The target is an ankyrin repeat family protein from Amygdaloideae.

Target sequence: MATDLEDEHIVEELVQLMSEEDLELKDNEGWTALALAAQRGNIKMVECMVRKSKKILSIPTEEENMTPILHASINEHWDVVDYLYSVTPLQDLMPEKGPYGATLLRNFIIGMKFGSLPSKI

Starting minibinder sequence: SFLSIREIYNILKRLLKERKEDAEEGGDEEERAERKQLIITAFKLLINAIWWRRNGGDGDDDDDEDEEENQ

Here is the predicted structure of the unmutated complex.
Amino acid sequence: MATDLEDEHIVEELVQLMSEEDLELKDNEGWTALALAAQRGNIKMVECMVRKSKKILSIPTEEENMTPILHASINEHWDVVDYLYSVTPLQDLMPEKGPYGATLLRNFIIGMKFGSLPSKI
Amino acid sequence: SFLSIREIYNILKRLLKERKEDAEEGGDEEERAERKQLIITAFKLLINAIWWRRNGGDGDDDDDEDEEENQ
């Protein structure tokens, strides 16, 4: 418990020192920090990074070509999904040009059993 | 793995401080790109180290003692 709070403080401090450009970079495996935090289900890190930069919401991982909200959805981190849905531009949620919108919608339907209904739908 | 959440944090703070001090470096974009890669890689390691602490089940000392477990 107390250690978890210290971890969140450490992350918040570091994100303040990082630039928006740092958060937009992909590492050598093709991942942004937001995508990794979303995949891991760490809502506090996700919120912290998104408050620093909105552009990172739409940067997909290189191999999977999946945005952070999809990574959270596939890994069933519904609190992260709810948050990212509330801040992700609608066009990145639509299935118009790729499979990810349809996959996201399917995962939202599955998640409705857990009460994670997206308000935009 | 066993991280060093504190060690990774210290590395990141040093990298970020060095970048701030070198804001007007010799203008070498390759060095700036390399430094940014080190920063994001270390930040990814921190995210993973925290995740492992919460979910890796290094549980801990709890199973060492007491053989009084009731049969």
């Amino acid at each position: 418990m107390a250690t978890d709070l210290e971890d969140e403080h450490i992350v918040e401090e570091l994100v303040q020192l990082m630039s928006e450009e740092d958060l937009e970079l992909k590492d050598n495996e093709g991942w942004t920090a937001l995508a990794l935090a979303a995949q891991r289900g760490n809502i506090k890190m996700v919120e912290c990074m998104v408050r620093k930069s909105k552009k990172i919401l739409s940067i997909p991982t290189e191999e999977e070509n999946m945005t952070p909200i999809l990574h959270a959805s596939i890994n069933e981190h519904w609190d992260v999904v709810d948050y990212l849905y509330s801040v992700t531009p609608l066009q990145d949620l639509m299935p118009e040009k790729g499979p990810y919108g349809a996959t996201l919608l399917r995962n939202f339907i599955i998640g409705m059993k857990f009460g994670s209904l997206p308000s935009k739908i | 793995s066993f991280l060093s959440i504190r060690e990774i944090y210290n590395i990141l703070k040093r990298l970020l401080k060095e970048r701030k001090e070198d804001a007007e470096e010799g203008g070498d974009e390759e060095e700036r790109a390399e430094r940014k890669q080190l920063i994001i890689t270390a930040f990814k390691l921190l995210i993973n180290a925290i995740w492992w602490r919460r979910n890796g089940g290094d549980g801990d000392d709890d199973d060492d003692e007491d053989e009084e477990e009731n049969q």

All structures and binding effects here are computed predictions, not measurements.

## Trial 1: Positions 5, 6 and 36

What happens when the binder takes the swaps Ile5 to Arg, Arg6 to Tyr and Lys36 to Val?

Predicted binding is reduced, so the starting design stays. On the binder's first helix, Arg5 forms a salt bridge with target Asp7, while Tyr6 finds no lasting partner. On its second helix, Arg53 loses its own bridge to Asp7, and Val36 still touches target Leu25 but cannot replace the lysine's bridge to Glu21. The lost charge pairs may outweigh the gain.

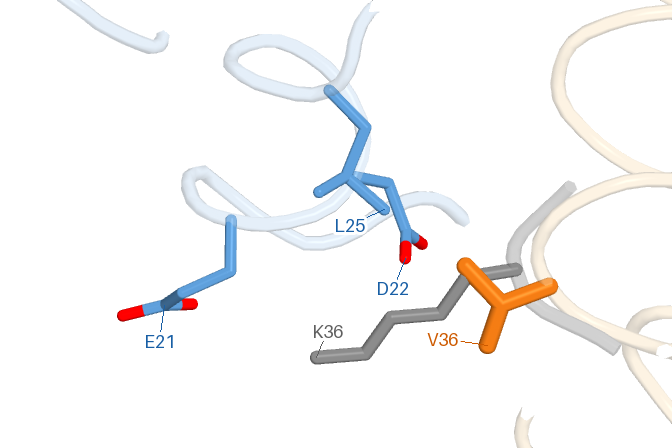
Lys36 to Val, with the old side chain in gray, the new one in orange and target Glu21, Asp22 and Leu25 in blue. Each close-up shows one of several predicted models, with close polar atoms joined by dashes; the text counts only contacts that most of the models share.

## Trial 2: Positions 12 and 53

How does the design fare with Leu12 to Phe and Arg53 to Gln?

Computed binding goes down sharply. On the first helix, Phe12 keeps the contact with target Leu14 and reaches Met18, but binder Leu16 loses touch with that methionine. Gln53 hydrogen-bonds to the backbone of target Ala2, giving up the arginine's contact with Thr3 and salt bridge to Asp7. Either the bulkier ring or the missing charge could be responsible.

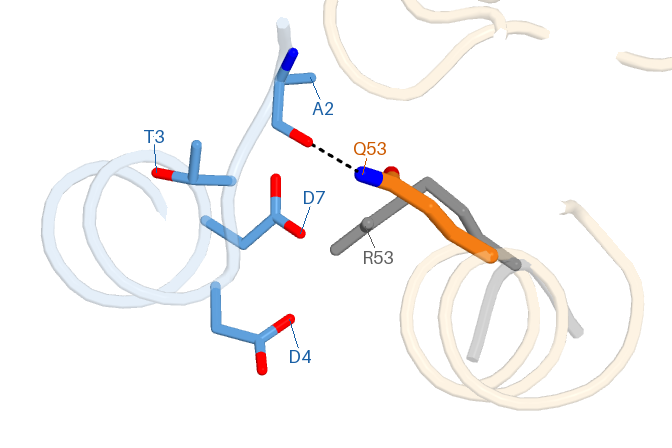
Arg53 to Gln, with target Ala2, Thr3, Asp4 and Asp7.

## Trial 3: Positions 19 and 38

What do Arg19 to Lys and Leu38 to Gln do together?

They are predicted to improve binding, and both enter the best design so far. Lys19, on the first helix, preserves the salt bridge to target Asp22, lies against that residue and adds a hydrogen bond to Ser19. Binder position 38, on the second helix, has no stable contact before or after. Lysine's fit is a plausible explanation, though neither swap is tested alone.

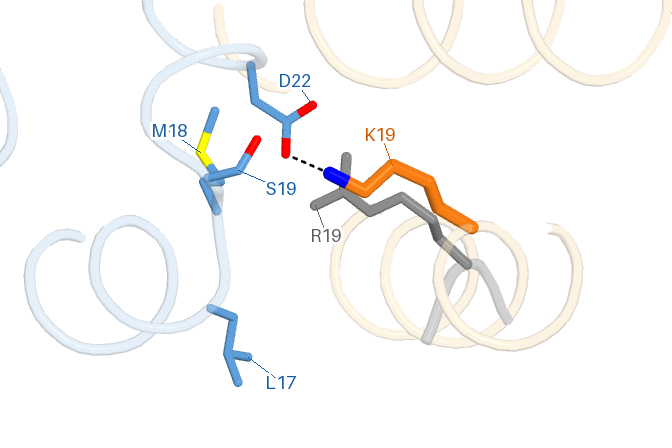
Arg19 to Lys, with target Leu17, Met18, Ser19 and Asp22.

## Trial 4: Positions 50 and 51

What follows from Ile50 to Lys and Trp51 to Ser, neighbors on the second helix?

Predicted binding is greatly reduced, and the binder can no longer be placed reliably on the target. Before the swaps, Ile50 rests against target Asp7 and Met45, and Trp51 against Arg40. A charged side chain and a small polar one probably make poor substitutes for these nonpolar surfaces.

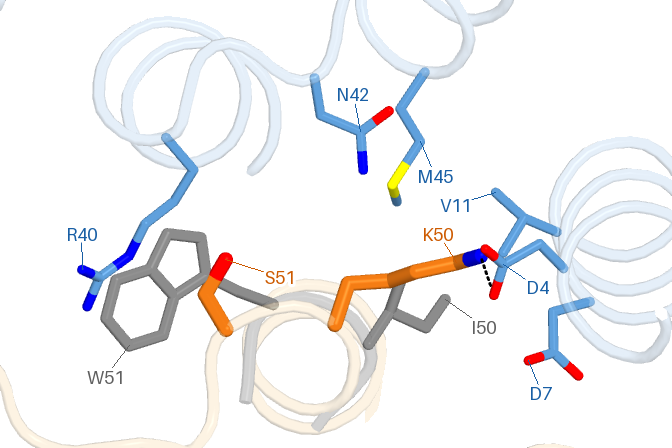
Ile50 to Lys and Trp51 to Ser, with target residues including Asp7, Arg40 and Met45.

## Trial 5: Positions 6 and 50

Do Arg6 to Lys and Ile50 to Thr change predicted binding?

The pair is expected to hurt it badly. Lys6 drops the salt bridge that arginine makes with target Glu6 in the best design so far. Thr50 hydrogen-bonds to target Asn42 but leaves Asp7 and Met45, and binder Phe43 loses target Val15. A polar bond may be a poor trade for nonpolar packing here, although position 6 could share the blame.

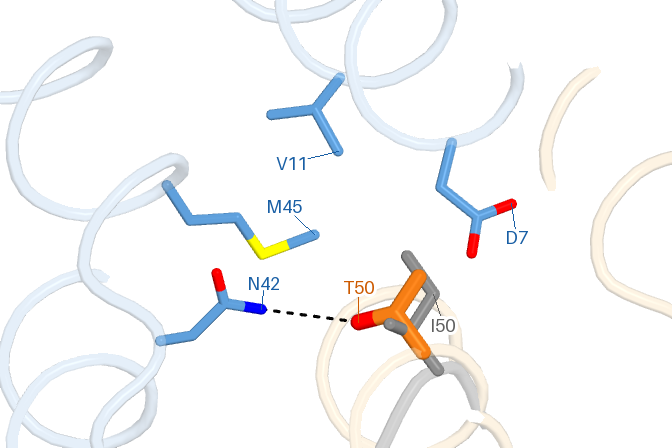
Ile50 to Thr, with target Asp7, Val11, Asn42 and Met45.

## Trial 6: Positions 19, 36 and 53

What is the effect of Lys19 to Gln, Lys36 to Tyr and Arg53 to Tyr?

Computed binding falls steeply, leaving no trustworthy arrangement of the complex. The swaps remove the charges behind the salt bridges from Lys19 to target Asp22 and from Arg53 to target Asp7, and put a ring where Lys36 meets target Leu25. Losing positive charge against this acidic surface is a likely cause.

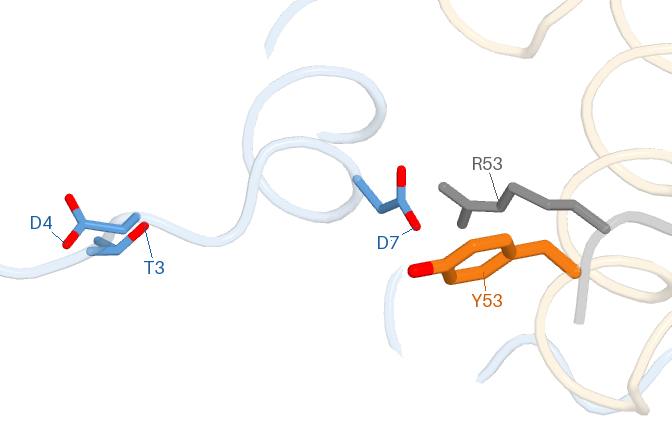
Arg53 to Tyr, with target Thr3, Asp4 and Asp7.

## Trial 7: Positions 17 and 53

How about Lys17 to Ala with Arg53 to Lys?

Predicted binding is essentially unchanged, and the swaps are not kept. Binder position 17, on the first helix, does not engage the target in either form. Lys53 retains the salt bridge to target Asp7 and adds a hydrogen bond to Thr3, which suggests that either positive side chain can serve here.

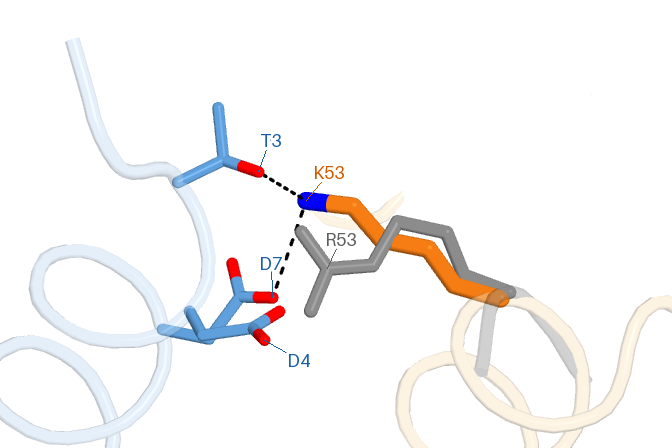
Arg53 to Lys, with target Thr3, Asp4 and Asp7.

## Trial 8: Positions 16 and 19

What comes of Leu16 to Lys and Lys19 to Ala, which move a charge along the first helix?

The move is predicted to impair binding severely. Lys16 takes over the salt bridge to target Asp22 but abandons the leucine's contacts with Leu17 and Met18. Ala19 holds nothing, and binder Lys13 loses its bridge to target Glu13. Other binder residues pick up Met18, but apparently cannot make up for these losses.

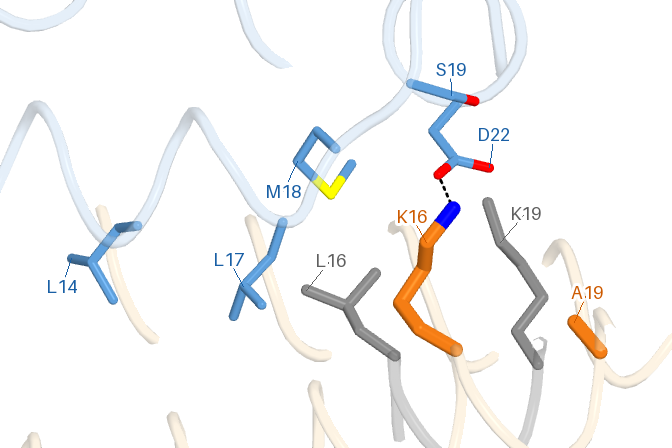
Leu16 to Lys and Lys19 to Ala, with target Leu14, Leu17, Met18, Ser19 and Asp22.

## Trial 9: Positions 50 and 54

Where do Ile50 to Lys and Arg54 to Gln leave the design?

Computed binding goes far down, and the binder's placement becomes uncertain. The swaps remove the isoleucine beside target Met45 and the second-helix arginine that bridges to target Asp4 and Asp7. Both trials with Lys50 end this way, hinting that a charge is unwelcome there, but each includes another swap.

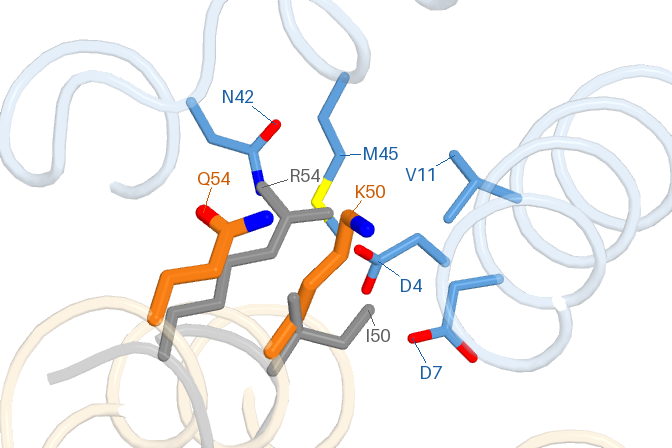
Ile50 to Lys and Arg54 to Gln, with target residues including Asp4, Asp7 and Met45.

## Trial 10: Positions 44 and 61

What happens with Lys44 to Ala and Asp61 to Glu?

Predicted binding is improved, and both swaps carry forward. Ala44, on the second helix, still touches target Asp27 but gives up the lysine's contact with Leu36 and salt bridges to Asp27 and Glu29. Binder loop position 61 has no steady partner either way. Elsewhere, binder Gln37 gains a hydrogen bond to target Asn28, and binder Lys13 reaches target Leu14. A small residue may let the helix settle differently, but the contacts do not fully explain the gain.

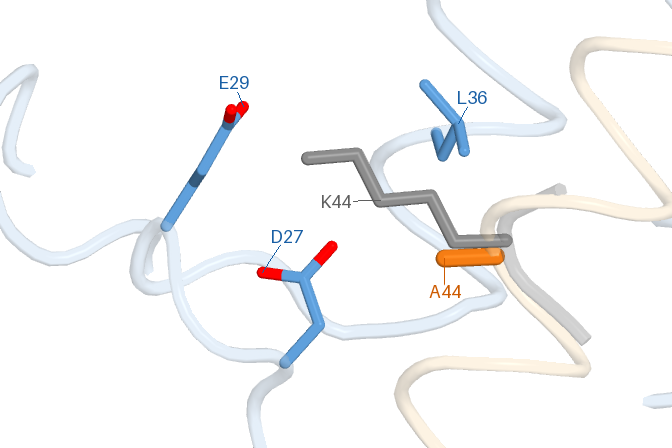
Lys44 to Ala, with target Asp27, Glu29 and Leu36.

## Trial 11: Positions 6 and 48

How does the binder respond to Arg6 to Tyr and Asn48 to His?

Its computed binding goes down. Position 6 makes no lasting contact before or after. His48, on the second helix, keeps the hydrogen bond to target Arg40 but loses Leu36, while binder Lys13 and Phe43 also shed nonpolar contacts. The ring may fit less well than the smaller amide.

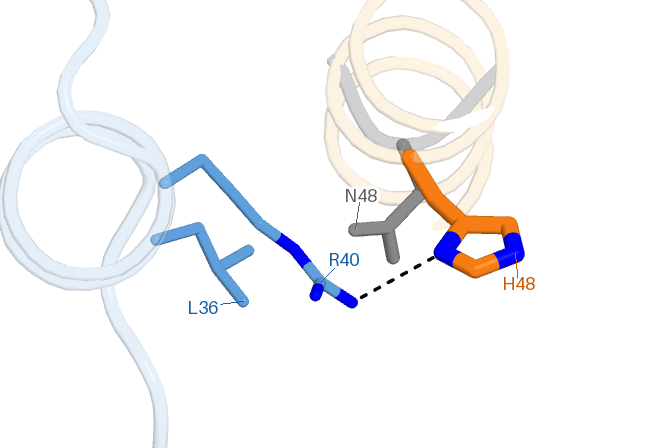
Asn48 to His, with target Leu36 and Arg40.

## Trial 12: Positions 36 and 40

What do Lys36 to Glu and Ile40 to Tyr bring to the second helix?

They bring a large drop in predicted binding. Where Ile40 meets target Leu25 and Lys26, Tyr40 spreads over Leu25, Asp27, Trp31, Thr32 and Ala33 and hydrogen-bonds to the Trp31 backbone. However, binder Ala44 loses target Asp27, and binder Ile50 loses target Met45. The ring may shift the helix, and Glu36, against target Leu25, may be repelled by nearby Asp22.

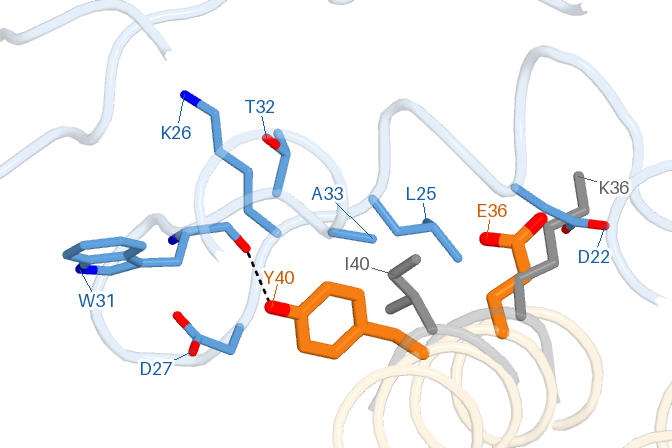
Ile40 to Tyr and Lys36 to Glu, with target residues including Asp22, Leu25, Asp27 and Trp31.

## Trial 13: Positions 12 and 53

What results from Leu12 to Gln and Arg53 to Pro?

These swaps are expected to hurt binding greatly, and no dependable model of the complex emerges. Glutamine puts a polar group where Leu12 meets target Leu14. Arg53 only grazes target Asp7 in the best design so far, so proline's tendency to break helices may matter more than that contact.

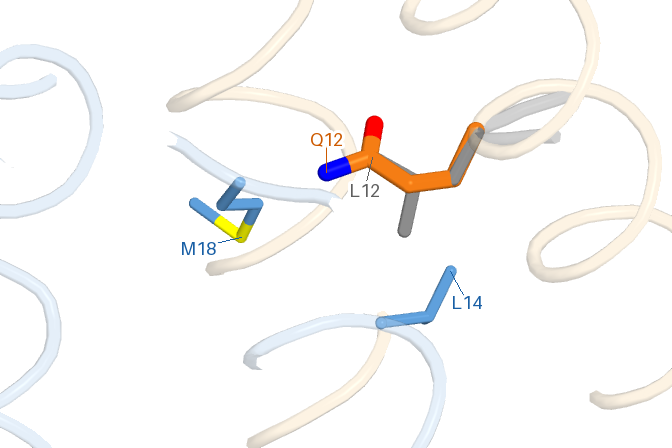
Leu12 to Gln, with target Leu14 and Met18.

## Trial 14: Positions 41, 50 and 52

How do Thr41 to Asn, Ile50 to Val and Trp52 to Arg, all on the second helix, work out?

Computed binding goes up, and all three join the best design so far. Thr41 only brushes the target loop at Asp27 and Asn28, whereas Asn41 rests on Asp27 and hydrogen-bonds to the backbone and side chain of Asn28, replacing binder Gln37 as its partner. Val50 keeps target Met45 and adds Asp7, while Arg52 loses the tryptophan's faint contact with target Arg40. The amide's reach into the loop may explain the gain, but it is not isolated.

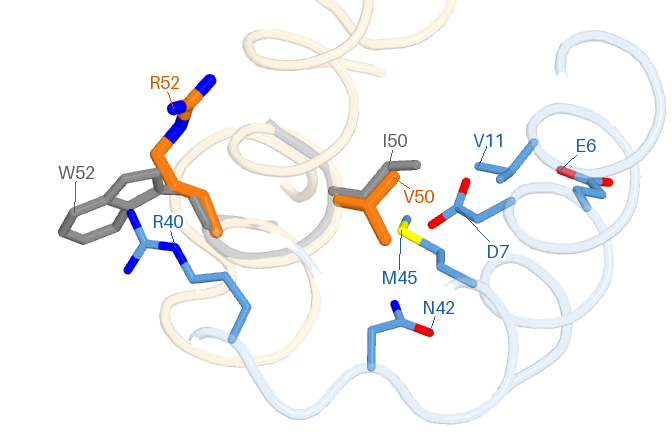
Ile50 to Val and Trp52 to Arg, with target residues including Asp7, Arg40 and Met45.

## Trial 15: Positions 6 and 69

Do Arg6 to Lys and Glu69 to Asp make a difference?

Predicted binding stays about level, and neither is adopted. Lys6 gives up only a glancing contact with target Ile10, and binder loop position 69 has no regular partner in either form. Both swaps preserve charge, which may be why they are tolerated.

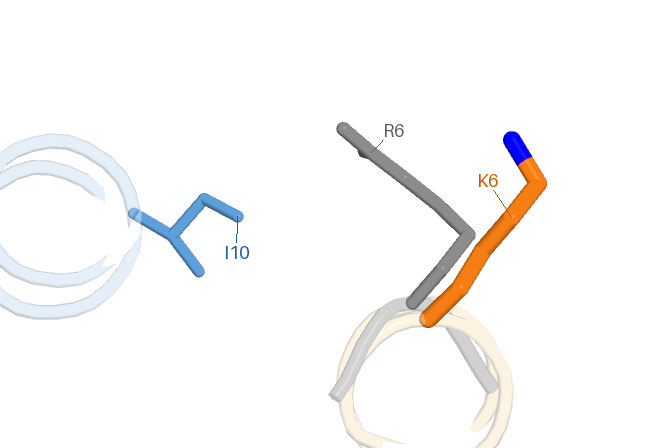
Arg6 to Lys, with target Ile10.

## Trial 16: Positions 30 and 50

What about Glu30 to Ala together with Val50 to Ile?

Computed binding is roughly unchanged, so the design keeps Glu30 and Val50. Position 30, on the second helix, does not engage the target, and Ile50 touches target Asp7 and Met45 just as valine does. Either branched nonpolar residue seems to suit, suggesting that valine is not the main source of the gain in trial 14.

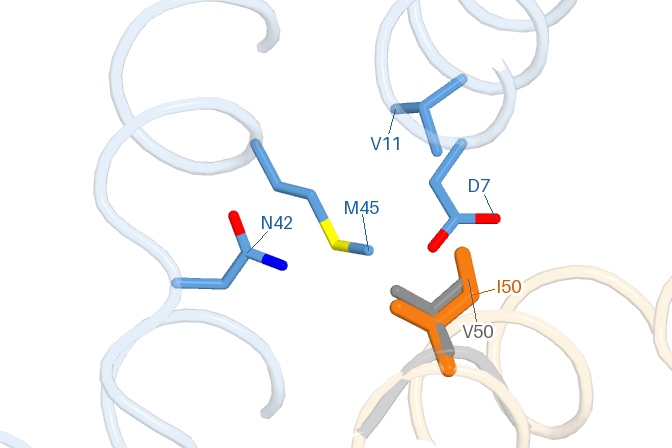
Val50 to Ile, with target Asp7, Val11, Asn42 and Met45.

## Trial 17: Positions 36 and 60

What is the outcome of Lys36 to Ile and Asp60 to Glu?

The pair is predicted to impair binding. Ile36 settles against target Leu25, where lysine only skims Asp22 and Leu25, and binder loop position 60 remains without a stable contact. The contacts do not explain the decline, though removing a positive charge near acidic target residues may contribute.

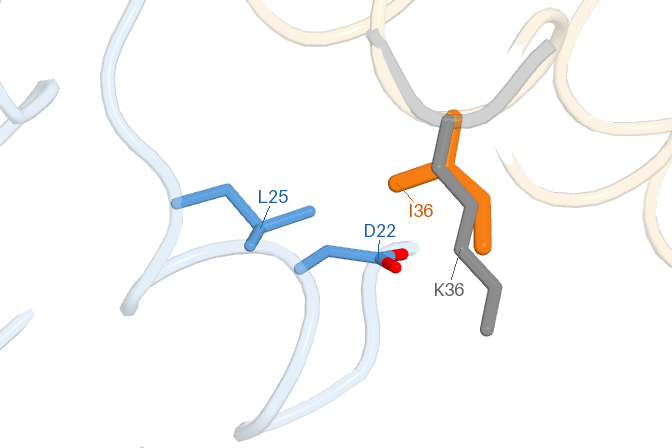
Lys36 to Ile, with target Asp22 and Leu25.

## What this target wants from a binder

The overall best design comes from trial 14, with predicted binding far better than at the start. It carries Arg19 to Lys, Leu38 to Gln, Thr41 to Asn, Lys44 to Ala, Ile50 to Val, Trp52 to Arg and Asp61 to Glu.

Final sequence: SFLSIREIYNILKRLLKEKKEDAEEGGDEEERAERKQQIINAFALLINAVWRRRNGGDGDEDDDEDEEENQ

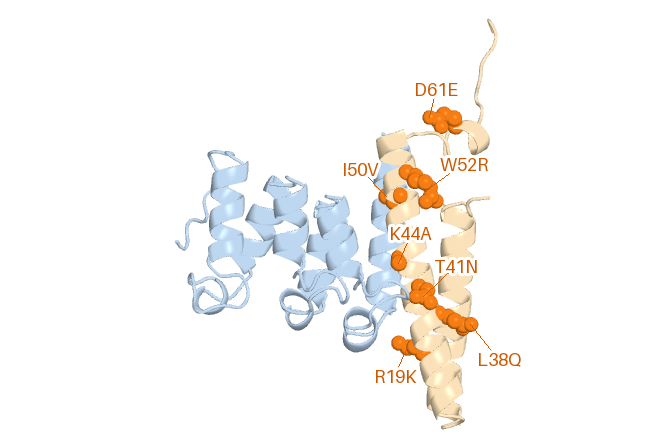
The final complex, with the target in pale blue, the binder in pale orange and side chains that differ from the start as orange spheres.

The predictions favor two helices with a nonpolar center. Binder Tyr9, Leu12 and Leu16 cover target Ile10, Leu14, Leu17 and Met18. Binder Phe43 and Ile47, never swapped, lie on a patch including target Val11, Val15, Ala33 and Leu36. Position 50 suits valine or isoleucine against target Met45, while binder Ile40 meets target Leu25 and binder Trp51 meets target Arg40.

Around this center, they favor positive side chains at binder positions 13, 19, 53 and 54, facing target Glu13, Asp22, Asp7 and Asp4 respectively, and keeping Lys36. They also favor asparagines at 41 and 48 to hydrogen-bond with target Asn28 and Arg40, and a design with small Ala44 despite its lost salt bridges.

Because every trial combines swaps, the cautions are inferences. The predictions argue against polar or charged residues at binder positions 12, 16 and 50, rings at 12, 40 and 48, and uncharged residues at 19 and 53. A swap that gains contacts locally can still cost others across the interface.